A histidine in a loop rich in acidic residues is the landmark of this site on a PhzF family phenazine biosynthesis protein from Betaproteobacteria. The binder is a nanobody. All structures and binding effects described here come from computation, not from measurement.

Target sequence: MWIVAQLNDAASVLDLRPDFARLADLERRLGVTGLTVFGAREHGDDAAIEVRTFAPSCGVEEDPVCGSGNGSVAAFQWRRGLLPPGGTEYVAAQGRCVGRDGRVKISVDTNGTVSVGGSCVTSVEGSLTL

Starting nanobody: QVQLVESGGGLVQAGGSLRLSCAASGRTSSINNTGWFRQAPGKERESVAAISLFFGSTHYADSVKGRFTISRDNSKNTVYLQMNSLKPEDTAVYYCAASSLLWATRAEQYAYWGQGTQVTVSS

Numbering runs sequentially along each chain, with no antibody scheme. Swaps are always in the nanobody, and each mutant is made from and compared with the incumbent, the best design so far.

## Position 27

Problem: What does swapping R to A at position 27, in CDR1, do?

Solution: The mutant scores below the starting design, which remains the incumbent. R27 forms a salt bridge with the target's E42, whereas alanine makes no steady contact. Losing that charge pair is the likely cost.

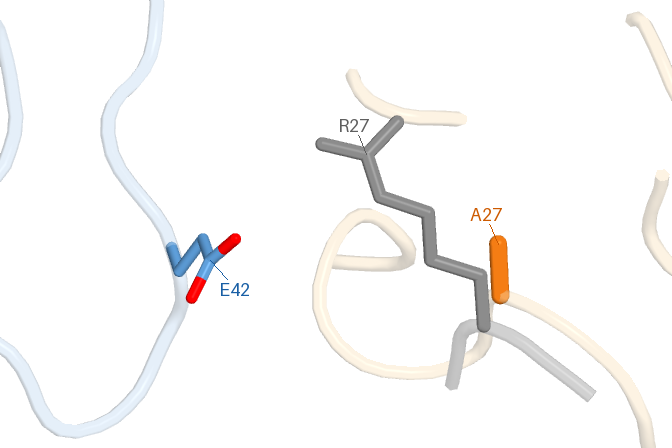
R to A at position 27 near E42, with the old side chain gray, the new one orange and target residues blue. The close-ups each come from a single predicted structure, whose polar contacts are dashed; the text counts only contacts that most of the models share.

## Positions 53, 102 and 103

Problem: What follows from L to R at position 53 in CDR2, with L to V at 102 and W to S at 103 in CDR3?

Solution: Predicted affinity is far lower, and the swaps are dropped. In the incumbent, L53 rests against the target's H43, L102 against A40 and A48, and W103 across L82 through P85. The mutant cannot be placed reliably. It probably gives up too much nonpolar surface, though no single swap can be blamed.

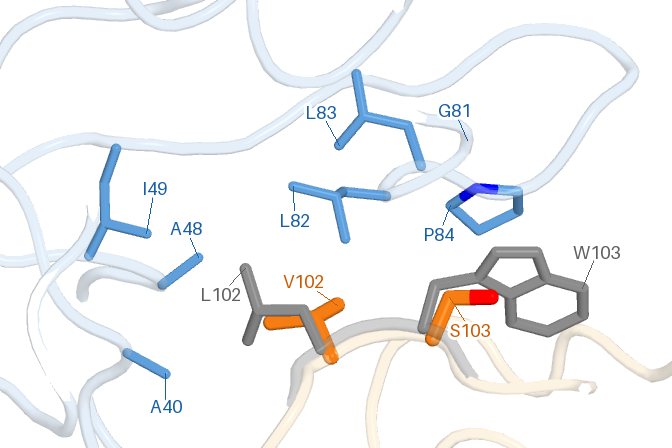
L to V at 102 and W to S at 103, laid onto the earlier pose near A40, A48 and L82 to P84.

## Position 57

Problem: How does S to Y at position 57, in CDR2, fare?

Solution: It scores far below the incumbent and is discarded. The small S57 sits against the target's P84, and with tyrosine the binding pose becomes uncertain. Aromatic rings often pair well with proline, but this spot may lack the room.

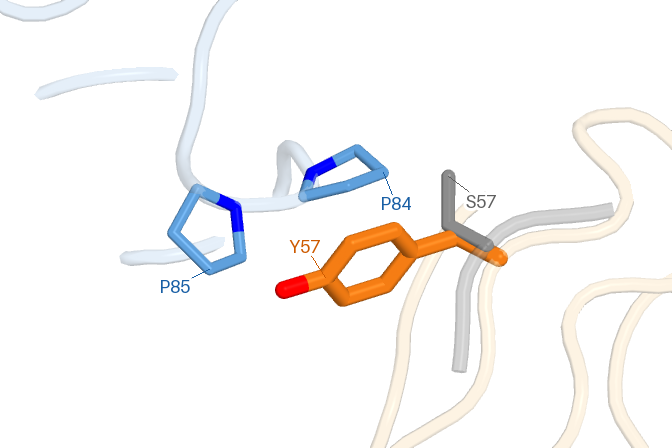
S to Y at position 57, beside the target's P84 and P85.

## Position 31

Problem: What is the effect of I to E at position 31, in CDR1?

Solution: Predicted affinity falls sharply, so isoleucine stays. I31 hydrogen-bonds to the target's H43 through its backbone, which glutamate could also do, yet no dependable pose emerges. The contacts do not explain this. Isoleucine may help shape CDR1, or a negative charge may be unwelcome near the acidic target loop.

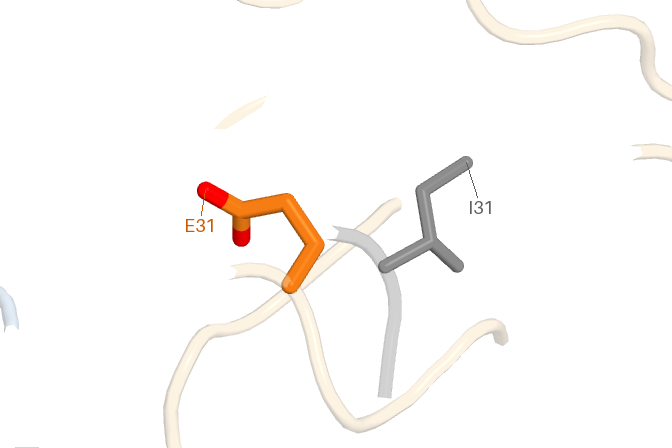
I to E at position 31, with no target residue close enough to draw.

## Positions 30, 33 and 101

Problem: What comes of S to R at position 30 and N to L at 33 in CDR1, plus L to I at 101 in CDR3?

Solution: This mutant scores above the incumbent and replaces it, carrying all three swaps forward. S30 only brushes the target's E42, while R30 forms a salt bridge with D9. Position 33 has no steady contact before or after. L101 grazes the target's Q6, and I101 lightly touches A40 and L82 as well. The binder's S100 also gains a hydrogen bond to the backbone of the target's N8. The new polar contacts plausibly help, but the credit belongs to the group.

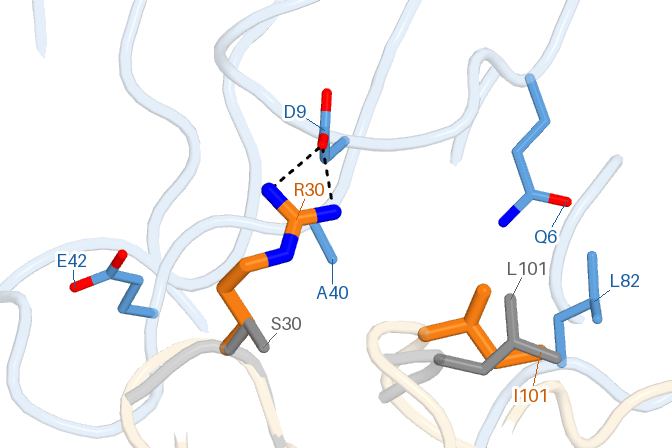
S to R at 30 and L to I at 101, with the target's Q6, D9, A40, E42 and L82.

## Positions 29, 31 and 100

Problem: What happens with S to G at position 29 and I to G at 31 in CDR1, alongside S to R at 100 in CDR3?

Solution: The result is a much lower predicted affinity, and the incumbent stands. S29 hydrogen-bonds to the target's E42, the I31 backbone to H43, and S100 to the backbone of N8. The mutant has no clear pose. Glycines may loosen CDR1, and arginine may crowd a spot that suits serine.

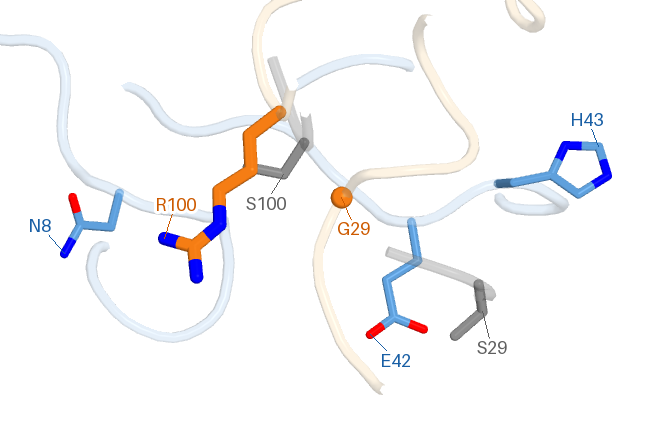
S to R at 100 and S to G at 29, near the target's N8, E42 and H43.

## Position 54

Problem: What does F to K at position 54, in CDR2, change?

Solution: Predicted affinity is higher, and the mutant becomes the incumbent. F54 lies against the target's H43, A47 and A48. K54 keeps the packing with H43 and A48 and adds hydrogen bonds to the backbone of H43 and D45. Lysine seems to suit this loop because its carbon chain can pack while its amine reaches carbonyl oxygens, to which phenylalanine's ring cannot donate a hydrogen bond. Elsewhere, the binder's S29 gains a backbone hydrogen bond to H43, and L102 picks up the target's I49.

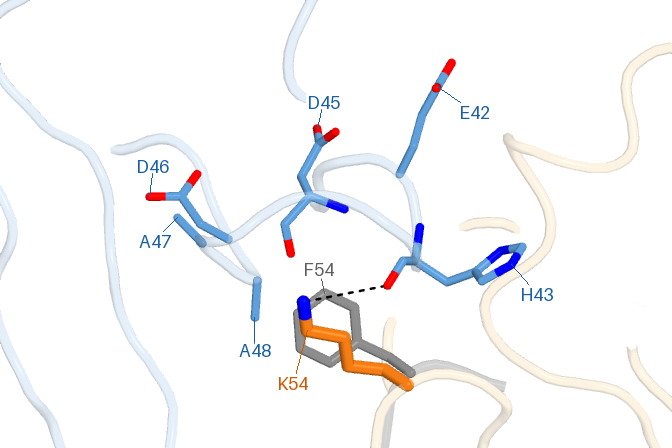
F to K at position 54, beside the target's E42, H43 and D45 to A48.

## Position 57 again

Problem: How does S to F at position 57, in CDR2, compare?

Solution: It scores below the incumbent, so serine is kept. F57 touches the target's P84 just as S57 does, but the binder's W103 loses contact with P85. The ring may nudge this segment away from CDR3, which would fit the crowding suspected with tyrosine.

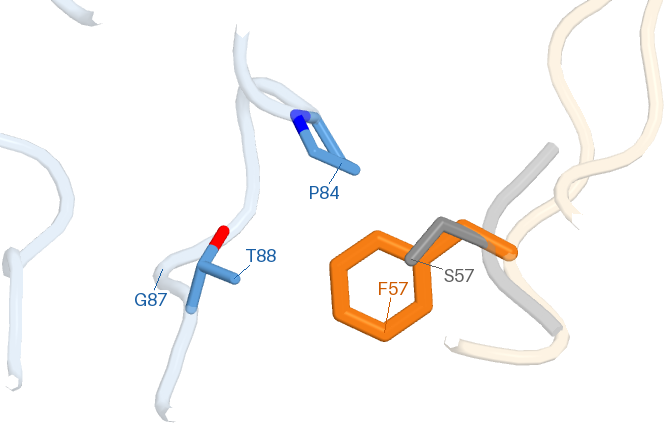
S to F at position 57, near the target's P84, G87 and T88.

## Position 109

Problem: What does Q to F at position 109, in CDR3, bring?

Solution: Predicted affinity is about the same, and the swap is not adopted. Q109 only skims the target's L82, whereas F109 packs against it. The nonpolar pairing is sensible, but an extra contact at what seems to be the rim need not improve a design.

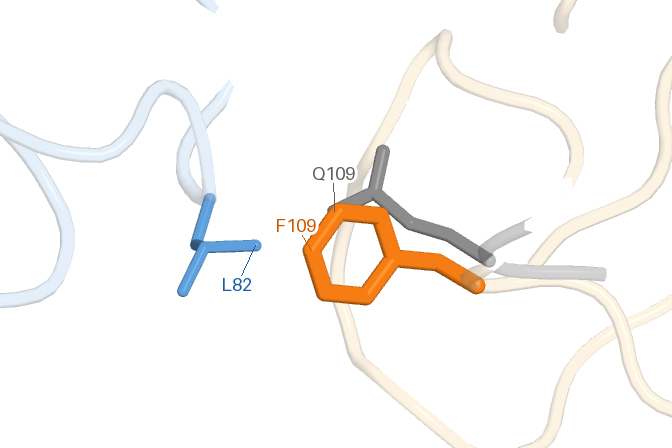
Q to F at position 109, next to the target's L82.

## Positions 27, 55 and 57

Problem: Where does R to H at position 27 in CDR1 lead, combined with F to G at 55 and S to D at 57 in CDR2?

Solution: The mutant lands far below the incumbent and is set aside. R27 no longer has a steady target contact in the incumbent, but F55 covers the target's P84, T88 and Y90, and S57 adjoins P84. The mutant's placement is unresolved. Removing a ring and putting a charge beside proline could both contribute.

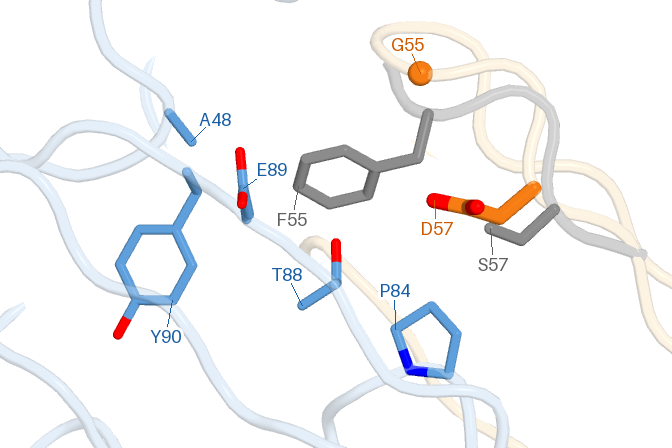
F to G at 55 and S to D at 57, near the target's P84, T88 and Y90.

## Positions 32, 53 and 55

Problem: What about N to L at position 32 in CDR1, with L to I at 53 and F to V at 55 in CDR2?

Solution: Predicted affinity drops steeply, and none is retained. N32 hydrogen-bonds to the backbone of the target's R41 and H43, and both N32 and L53 pack against H43. No trustworthy pose remains. Leucine lacks asparagine's hydrogen-bonding amide, isoleucine changes the branching, and valine has less reach than F55 toward P84, T88 and Y90. Any of these could matter.

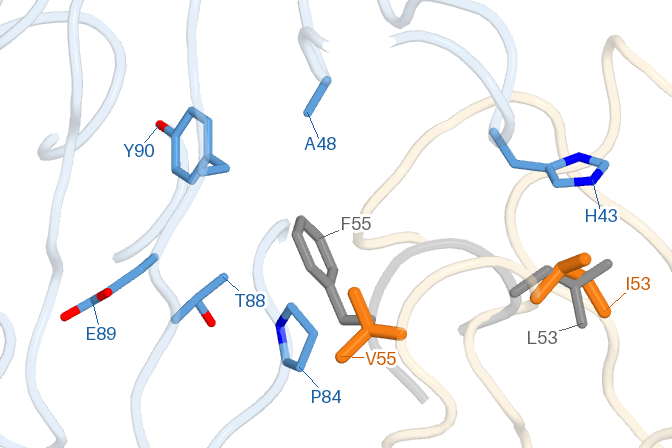
F to V at 55 and L to I at 53, laid onto the earlier pose near H43, P84, T88 and Y90.

## Positions 29, 55 and 104

Problem: How do S to I at position 29 in CDR1, F to P at 55 in CDR2 and A to P at 104 in CDR3 fare together?

Solution: They score far below the incumbent, which is unchanged. S29 hydrogen-bonds to the target's E42 and H43, F55 lies on the patch around Y90, and A104 just grazes G81. The mutant finds no convincing pose. It lacks both a hydroxyl and an aromatic ring, and its prolines may distort the loops.

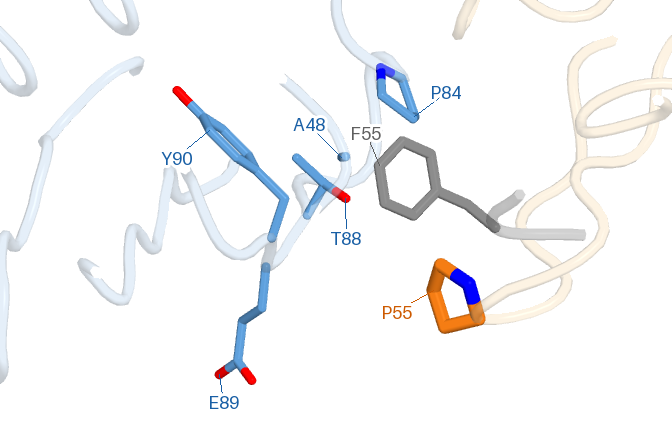
F to P at position 55, near the target's P84, T88 and Y90.

## Position 55

Problem: What does F to T at position 55, in CDR2, do alone?

Solution: Predicted affinity is much lower, so phenylalanine stays. F55 spans the target's P84, T88 and Y90, while T55 holds no steady contact. This isolated swap suggests that the patch needs a large nonpolar side chain, consistent with the mutants carrying glycine, valine or proline here.

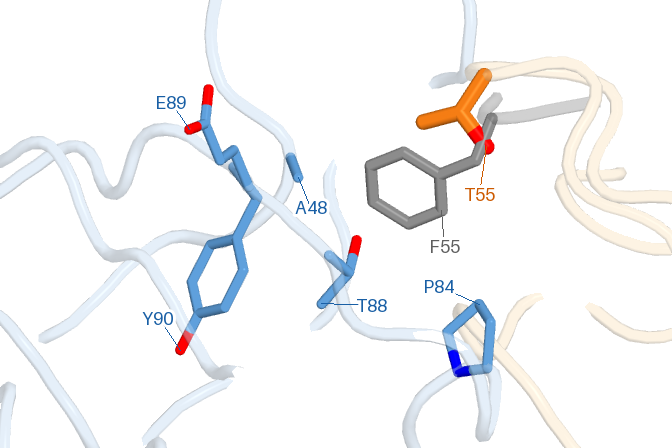
F to T at position 55, facing the target's P84, T88 and Y90.

## Positions 27, 32 and 57

Problem: What results from R to D at position 27 and N to S at 32 in CDR1, with S to T at 57 in CDR2?

Solution: The combination scores far below the incumbent and is not kept. Its pose is uncertain. Serine may be too short for N32's hydrogen bonds to the target's R41 and H43 backbone. Aspartate at 27 could repel the acidic loop, and threonine adds bulk where S57 meets P84. These effects cannot be separated.

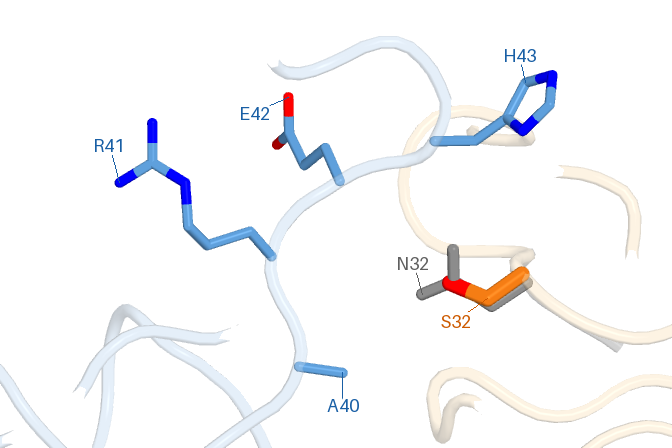
N to S at position 32, beside the target's A40 to H43.

## Positions 54, 55 and 102

Problem: What is the outcome of K to I at position 54 and F to N at 55 in CDR2, plus L to Y at 102 in CDR3?

Solution: A far lower predicted affinity leaves the incumbent in place. The mutant cannot be positioned with confidence. Isoleucine cannot make K54's hydrogen bonds to the target's H43 and D45, and asparagine lacks F55's ring. Tyrosine may also be too large where L102 nestles against A40, A48 and I49.

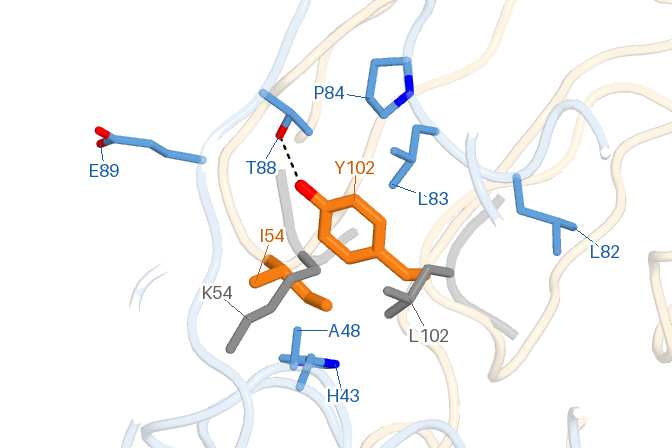
L to Y at 102 and K to I at 54, near the target's H43, A48 and L82 to P84.

## Positions 27, 31 and 53

Problem: What follows from R to F at position 27 and I to E at 31 in CDR1, with L to I at 53 in CDR2?

Solution: This mutant scores far below the incumbent and is dropped. R27 has no steady contact to lose, but the I31 backbone and L53 side chain both meet the target's H43, and the mutant's pose is unclear. Glutamate at 31 was very costly alone in the starting design, so it may be enough to explain this.

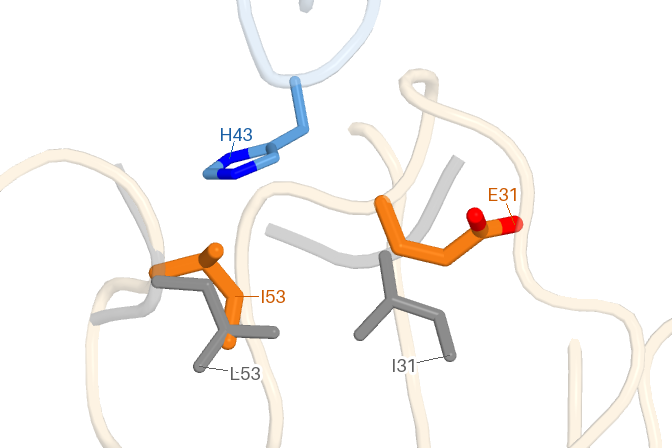
L to I at 53 and I to E at 31, with the target's H43.

## What this target wants

The best design carries S to R at position 30, N to L at 33, F to K at 54 and L to I at 101. It scores far above the start, with a confidently predicted interface.

Final nanobody: QVQLVESGGGLVQAGGSLRLSCAASGRTSRINLTGWFRQAPGKERESVAAISLKFGSTHYADSVKGRFTISRDNSKNTVYLQMNSLKPEDTAVYYCAASSILWATRAEQYAYWGQGTQVTVSS

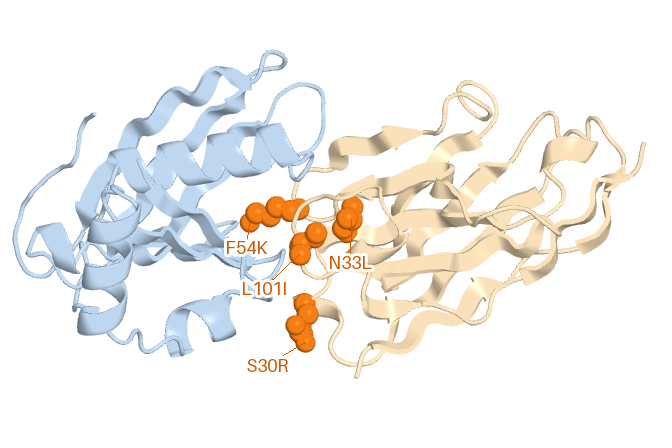
The final complex, with the target pale blue, the binder pale orange and side chains that differ from the start as orange spheres.

Around the target's H43, the predictions favor hydrogen bonding combined with packing. The binder's S29, the I31 backbone, N32 and K54 supply hydrogen bonds, while L53 rests on the histidine. Lysine at 54 is the one improvement traced to a single swap. Nearby, R30 pairs with the target's D9 and S100 bonds to the backbone of N8, although these contacts arrived with a group of swaps.

The rest of the site favors fitted nonpolar side chains: F55 on the target's P84, T88 and Y90, L102 on A40, A48 and I49, and W103 along L82 to P85. The evidence is most direct for F55, since the other two were changed only in combinations. Beside P84, a small serine is preferred at 57.

The predictions argue against small or polar residues at 55, aromatic rings at 57 and glutamate at 31. Alanine at 27 is also disfavored in the starting design, where arginine pairs with the target's E42.